Shaping a minibinder against a bacterial YjdM-family protein

A tryptophan on a short helix is the landmark of this site, with serines to one side and a second tryptophan on a nearby loop. The target is the bacterial YjdM C-terminal domain-containing protein, and the binder is a helical miniprotein of 85 residues. All structures and outcomes here are model predictions, and none comes from an experiment.

Target sequence: MSCALCSAEGATRFFAVTGGPEEAGVQICATCQTQIEGSLEPDHWRCLASSMWSQEPAVQVLAKRTLERLADLDWARDLADQLWLDDETRAWADNQVLGSGHVDSNGAPLSAGDNVVLIKDLPVKGAGFTAKRGTAVRGISLVQDNPEHIEGRVEGQRIVILTKFVKKK

Starting binder sequence: MSPLEAFLSFFDEFQRENFLEFMEEVEERAEEDEDARELLRVMERTMAEGRPEESRYHERNEFFKAFRAWKKGDREAFREFLSQL

The predicted pose of the binder on its target:
């Protein structure tokens, strides 16, 4: 078996590609799955230059979504610009459910009720304390209409935290 | 070396495998469809022409785009992509 995204030989597993036909998905390796579900290592994803031209719509959708997560990189933006999807497949790709667009410092999706950990010290104005790196913030809320902000309780205080300063547990 | 082999020489192993799978499907569809047959003819002509190495990646992408447009019945997009070859 070979991975639909990176062509690595070996064991693959089913990965559901949401927003399209029920139970639609692809067979990918553990490395690709782990990175999609967590942090993307840019050099690994050079393989998308090939896999984005797969004849399978589910692979095309996953490739497009992954390129979008790498949009800070010139080469990933160039690939995304070259990728043509028919209307149905494009609609599937655009119908991605990531909550309200909130992601942690590594790009992992955040949901209300999640637990996160601070990756740096955050002074809390007006409260006289600093939320230390490594502090767990449980049961977060997502700030509506601002994908860069979450709310959570630290030292009994409900504070607004930038998503780039947390890591999902 | 055949025009196909010469064309593929610019691509890595994964890219070559993807293109060969693609080419096989185009050939199959060309047996029963005039537009798919036209795509195959244009691909073969393009691969046989003496073109700059850097254009080969663009040509490959346009082949893929034209076939995707054909499969979905988007004749306007199909003709547009062919015109760039």
């Amino acid at each position: 078996m070979s991975c639909a995204l990176c062509s690595a030989e070996g064991a693959t597993r089913f990965f559901a590609v949401t927003g399209g036909p029920e139970e639609a998905g692809v067979q990918i390796c553990a490395t690709c799955q782990t990175q999609i579900e967590g942090s993307l290592e840019p050099d690994h994803w050079r393989c998308l230059a090939s896999s984005m031209w797969s004849q399978e719509p589910a692979v095309q959708v996953l490739a497009k979504r992954t390129l979008e997560r790498l949009a800070d990189l010139d080469w990933a933006r160039d690939l995304a610009d070259q990728l043509w999807l028919d209307d149905e497949t494009r609609a599937w790709a655009d119908n991605q459910v990531l909550g309200s667009g909130h992601v942690d410092s590594n790009g992992a999706p955040l949901s209300a009720g999640d637990n996160v950990v601070l990756i740096k010290d955050l002074p809390v104005k007006g409260a006289g304390f600093t939320a230390k790196r490594g502090t767990a913030v449980r049961g977060i809320s997502l700030v509506q209409d601002n994908p860069e902000h979450i709310e959570g309780r630290v030292e009994g205080q409900r504070i607004v935290i930038l998503t780039k300063f947390v890591k999902k547990k | 070396m055949s025009p196909l082999e010469a064309f593929l020489s610019f691509f890595d192993e994964f890219q070559r495998e993807n293109f060969l799978e693609f080419m096989e499907e185009v050939e199959e569809r060309a047996e029963e469809d005039e537009d798919a047959r036209e795509l195959l003819r244009v691909m073969e002509r393009t691969m046989a022409e003496g073109r700059p190495e850097e254009s080969r990646y663009h040509e490959r992408n346009e082949f893929f785009k034209a076939f995707r447009a054909w499969k979905k019945g988007d004749r306007e997009a199909f003709r547009e992509f062919l015109s760039q070859l």

At the start, the binder's fourth helix lies against the two tryptophans, Trp53 and Trp84. Binder Phe64 rests on Trp53, while Lys65 and Arg68 touch both rings, and Arg68 also hydrogen bonds to the backbone of target Met52, Ser54 and Trp84. The second helix meets the serines. Each new design is compared with the best so far, called the working design.

The first design combines F14M and N61F. Binder Phe14, in the second helix, lies against target Cys6, Ser7, Ser50 and Ser51, while Asn61, in the fourth, touches Trp53 and hydrogen bonds to it and to Gln82. The pair is likely a large improvement, and both mutations are carried forward. Met14 keeps the serine contacts but leaves Cys6. Phe61 gives up the hydrogen bonds and packs against target Met52, Trp53, Leu79 and Gln82. Elsewhere, binder Asp12 and Gln15 reach Ser50 and Phe22 reaches Gln55, while Lys72 loses a salt bridge to target Glu88. Covering a largely hydrophobic patch with a ring plausibly helps, though this design cannot divide the credit.

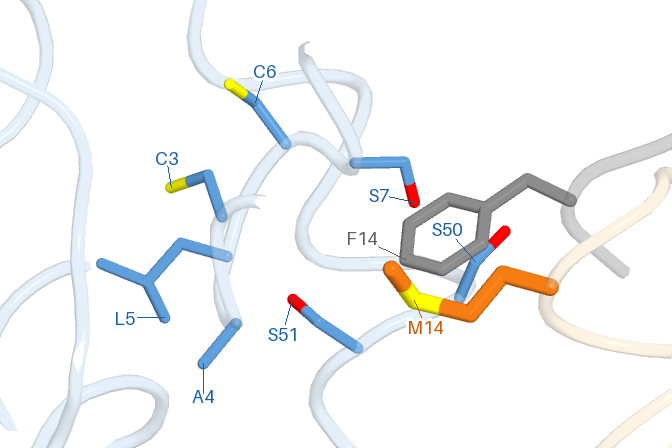
F14M is shown with target Cys6, Ser7, Ser50, Ser51 and their neighbors, with the old side chain gray, the new one orange and target residues blue. These views use one predicted model apiece and draw its polar contacts as dashes; the description keeps to bonds found in a majority of the models.

Next, E25Q alters a second-helix glutamate that only grazes target Gln55. Under this mutation, the interface is predicted to become stronger, and Gln25 joins the working design. The new amide hydrogen bonds to Gln55. Glutamine can donate as well as accept a hydrogen bond, and it carries no charge, which may make it the easier partner here.

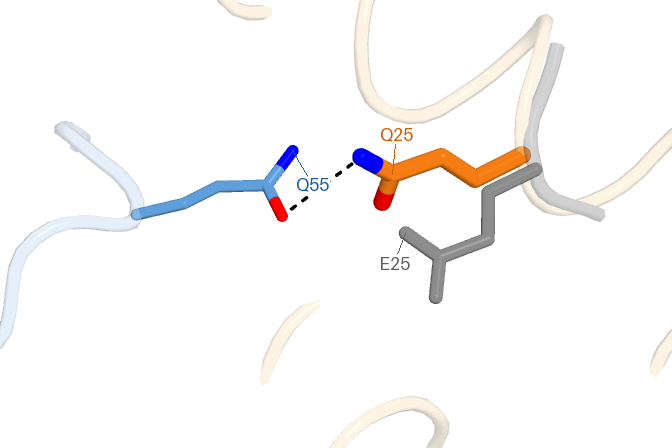
E25Q is shown with target Gln55.

E21S and F61W come together. Binder Glu21 rests against target Gln55, and Phe61 covers the patch around Met52 and Leu79. From what the model says, the pair likely diminishes binding greatly, and it is discarded. No reliable pose emerges, so new contacts cannot be read. Tryptophan may be too bulky for the patch, or serine too short to reach Gln55.

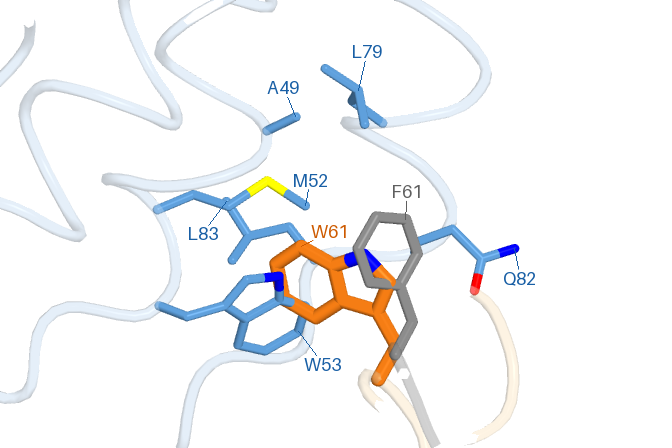
F61W, laid onto the earlier design's pose, is shown with target Ala49, Met52, Trp53, Leu79, Gln82 and Leu83.

Another design pairs F61A with K65R. Phe61 sits on its hydrophobic patch, and binder Lys65, one turn along, lies against target Trp53 and Trp84. Under these mutations, predicted binding is far worse, and neither is kept. The model cannot place this binder with confidence. Alanine would leave most of the patch uncovered, a plausible cause, but the bulkier tip of arginine may also contribute.

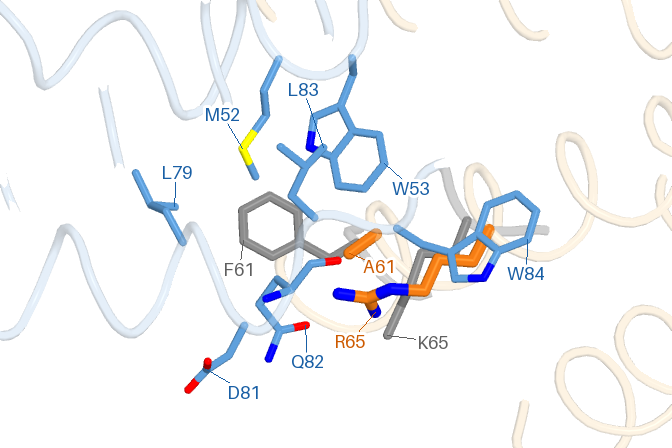
F61A and K65R, laid onto the earlier design's pose, are shown with target residues including Met52, Trp53, Leu79, Gln82 and Trp84.

Q15F replaces a second-helix glutamine that touches target Ser50 and hydrogen bonds to the backbone of Ala49. Relative to the working design, it makes a better predicted binder, and Phe15 is adopted. The ring stays against Ser50 without the hydrogen bond, and binder Asn18 now touches Trp53. A more hydrophobic side chain may cover this surface well enough to outweigh the lost bond.

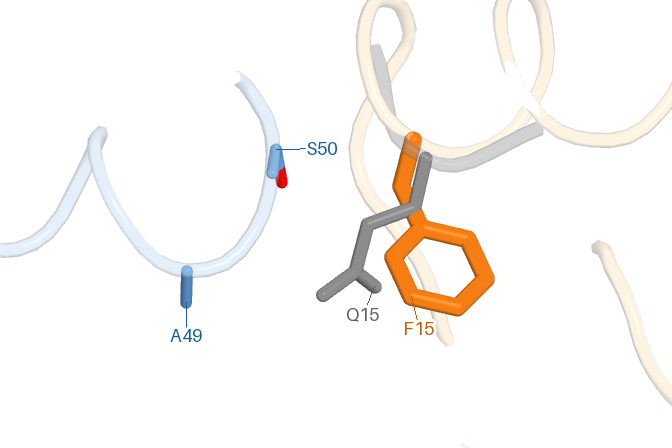
Q15F is shown with target Ala49 and Ser50.

D74K reverses the charge of a binder loop residue that just brushes target Trp84. The mutation is likely a wash, so Asp74 stays. Lysine does pack against Trp84, but a flexible side chain at the rim may gain too little from the contact to matter.

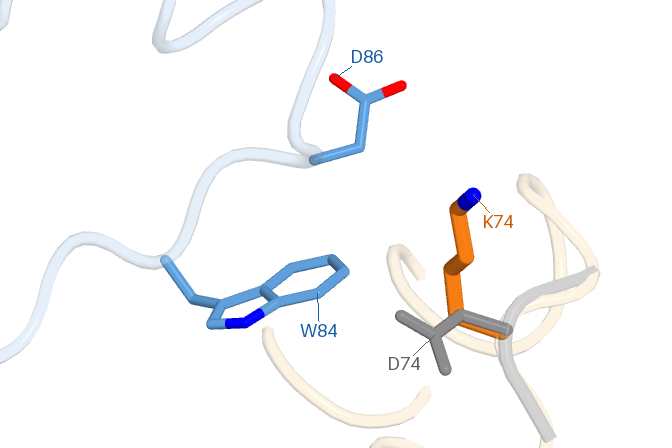
D74K is shown with target Trp84 and Asp86.

Y57R changes a fourth-helix tyrosine that has no lasting contact with the target. The modelled interface becomes neither stronger nor weaker, and Tyr57 remains. Arginine finds no steady partner either, which probably explains the indifference.

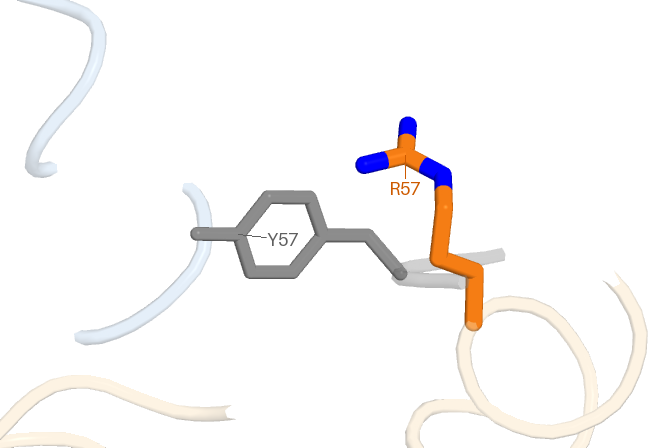
Y57R is shown with no target residue close enough to draw.

K65L acts on the lysine that, in the working design, lies along target Trp53, Gln82 and Trp84 and hydrogen bonds to Gln82. According to the model, it likely diminishes binding sharply, and Lys65 is retained. Leucine still touches both tryptophans but loses Gln82, and binder Ala77 parts from Trp84. Lysine apparently does double duty, with a long carbon chain for the rings and a charged tip for the glutamine. Leucine offers only hydrocarbon.

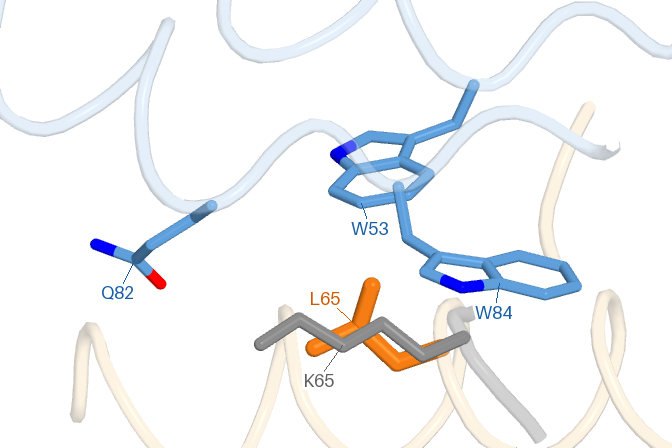
K65L is shown with target Trp53, Gln82 and Trp84.

F61S, on its own, replaces the ring that contacts target Met52, Trp53, Leu79 and Gln82. Under this mutation, computed binding is much worse, so Phe61 stays. Serine reaches Trp53 and Gln82 but neither Met52 nor Leu79. Farther off, binder Lys72 loses its salt bridge to target Asp86, and Ala77 leaves Trp84. This single change isolates the value of the phenylalanine, which probably lies in filling the hydrophobic patch and steadying the helix.

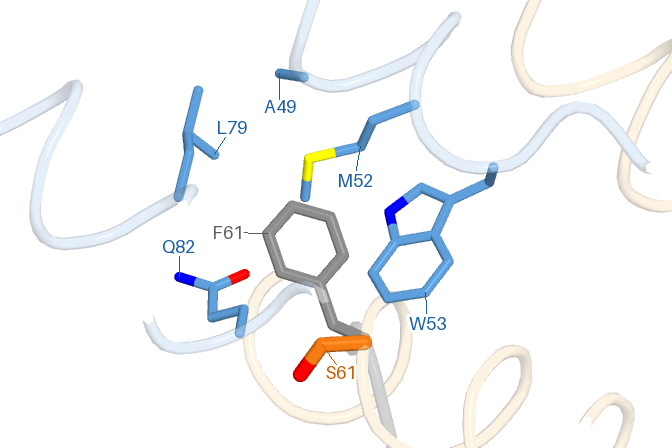
F61S is shown with target Ala49, Met52, Trp53, Leu79 and Gln82.

F15M exchanges the ring resting on target Ser50 for a flexible chain. Relative to the working design, the result is predicted to be an equivalent binder, and Phe15 remains. Methionine touches both Ala49 and Ser50, suggesting that hydrophobic cover here need not be aromatic.

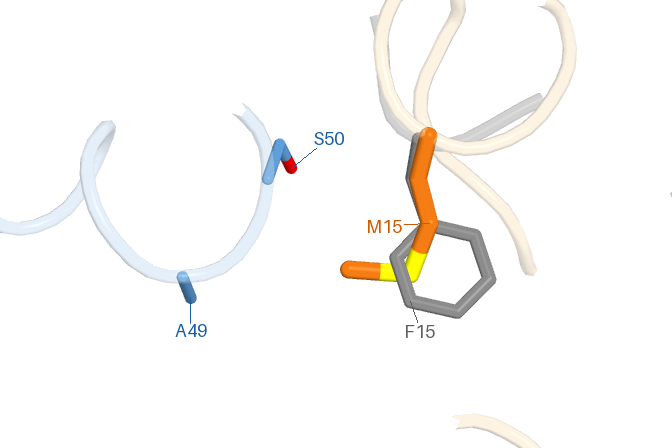
F15M is shown with target Ala49 and Ser50.

R41E and R79Y replace arginines in the binder's third and fifth helices, neither in steady contact with the target. The pair is likely a major setback and is dropped. The new residues make no steady contact either, yet the pose shifts. Binder Asp12 loses its hydrogen bond to Ser50, Met14 moves from Ser7 and Ser50 to Glu56, and Phe11 and Phe15 pick up Ser50 and Trp53, respectively. Direct contacts do not explain the shift, which may reflect altered charge or interactions within the binder.

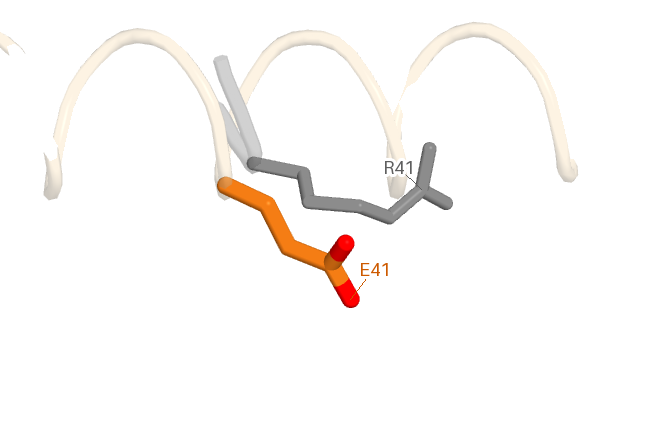
R41E is shown with the old binder laid onto the new pose and no target residue near enough to draw.

A77N enlarges a fifth-helix alanine that sits against target Trp84. The interface is expected to be neither stronger nor weaker, and Ala77 is kept. Asparagine touches the same ring, so there seems to be room for a small polar group but no reward for it.

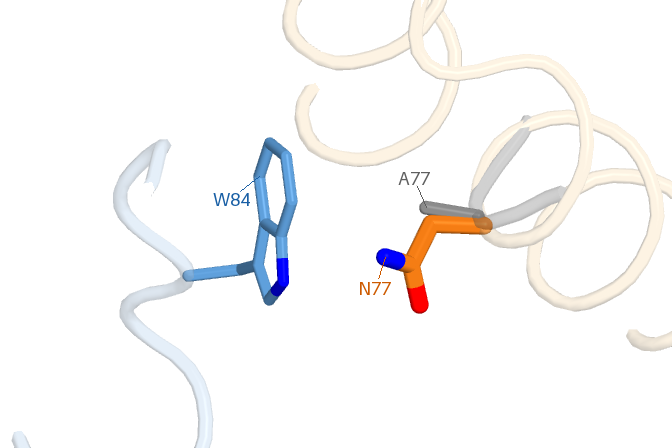
A77N is shown with target Trp84.

D12T is combined with F81Y. Binder Asp12, in a loop, hydrogen bonds to target Ser50, and Phe81, in the fifth helix, packs against Trp84. From what the model says, the pair likely weakens binding severely, and both are rejected. The binder has no dependable pose. Threonine might fail to hold Ser50, or the tyrosine hydroxyl might be poorly accommodated near Trp84, but the two effects cannot be separated.

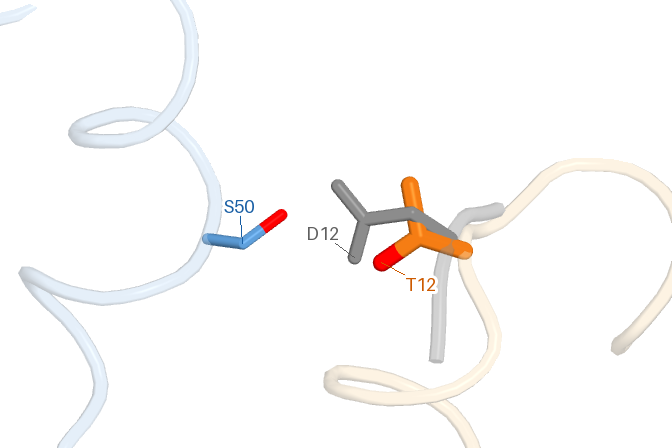
D12T, laid onto the earlier design's pose, is shown with target Ser50.

F15Y adds a hydroxyl to the binder ring on target Ser50. Predicted binding is essentially unaffected, and Phe15 stays. Tyrosine makes the same contact, consistent with a position that accepts several largely hydrophobic side chains.

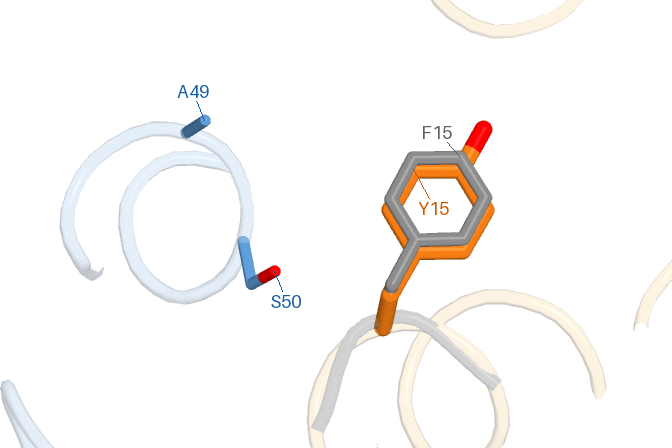
F15Y is shown with target Ala49 and Ser50.

E21Q is paired with R79Y. Binder Glu21 lies against target Gln55, while Arg79 has no steady partner on the target. Relative to the working design, the pair gives an equivalent binder in the model and is not adopted. Gln21 only skims Gln55, and Tyr79 stays out of the interface. Because R79Y is tolerated here, suspicion for the earlier pose shift falls on R41E, although that mutation is never tested alone.

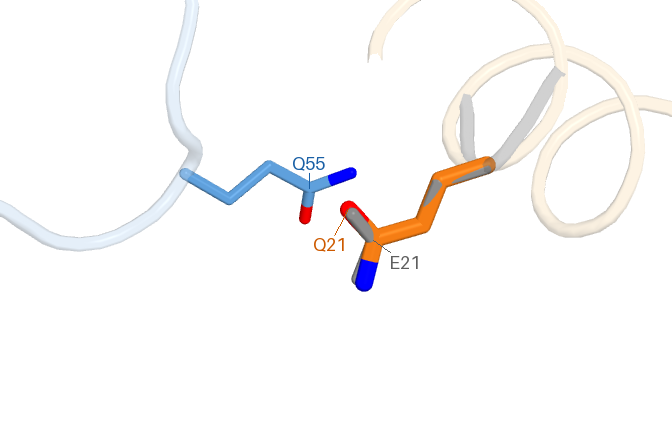
E21Q is shown with target Gln55.

The best design overall carries F14M, Q15F, E25Q and N61F. It has a confidently modelled interface and is predicted to bind far better than the starting design.

Final binder sequence: MSPLEAFLSFFDEMFRENFLEFMEQVEERAEEDEDARELLRVMERTMAEGRPEESRYHERFEFFKAFRAWKKGDREAFREFLSQL

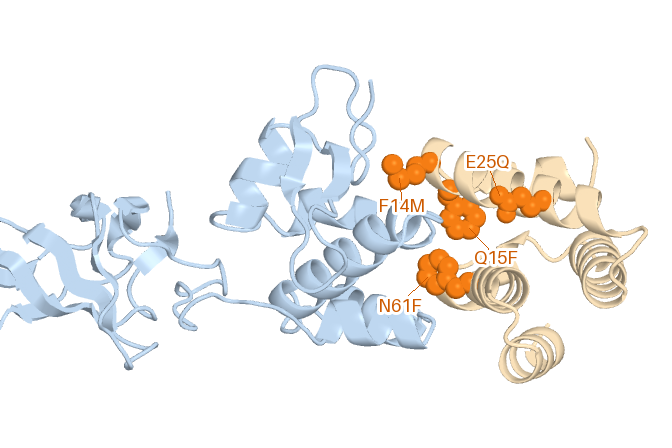
The final complex is shown with the target pale blue, the binder pale orange and the side chains that differ from the start as orange spheres.

The predictions favor a binder built around target Trp53 and Trp84. The clearest preferences are phenylalanine at binder position 61, covering target Met52 and Leu79, and lysine at 65, spanning the tryptophans and bonding to Gln82. Binder Phe64, Arg68 and Phe81 accompany them, though their separate contributions are untested. Near target Ser50, the favored arrangement has Asp12 and Asn18 supplying hydrogen bonds, methionine at 14, and phenylalanine, methionine or tyrosine at 15. Target Gln55 prefers glutamine to glutamate at binder position 25.

The substitutions tried at binder positions 57, 74 and 77 make little predicted difference. The predictions argue against serine at 61 and leucine at 65 and, less certainly because they come in pairs, against alanine or tryptophan at 61, glutamate at 41, and changing Asp12 and Phe81 together.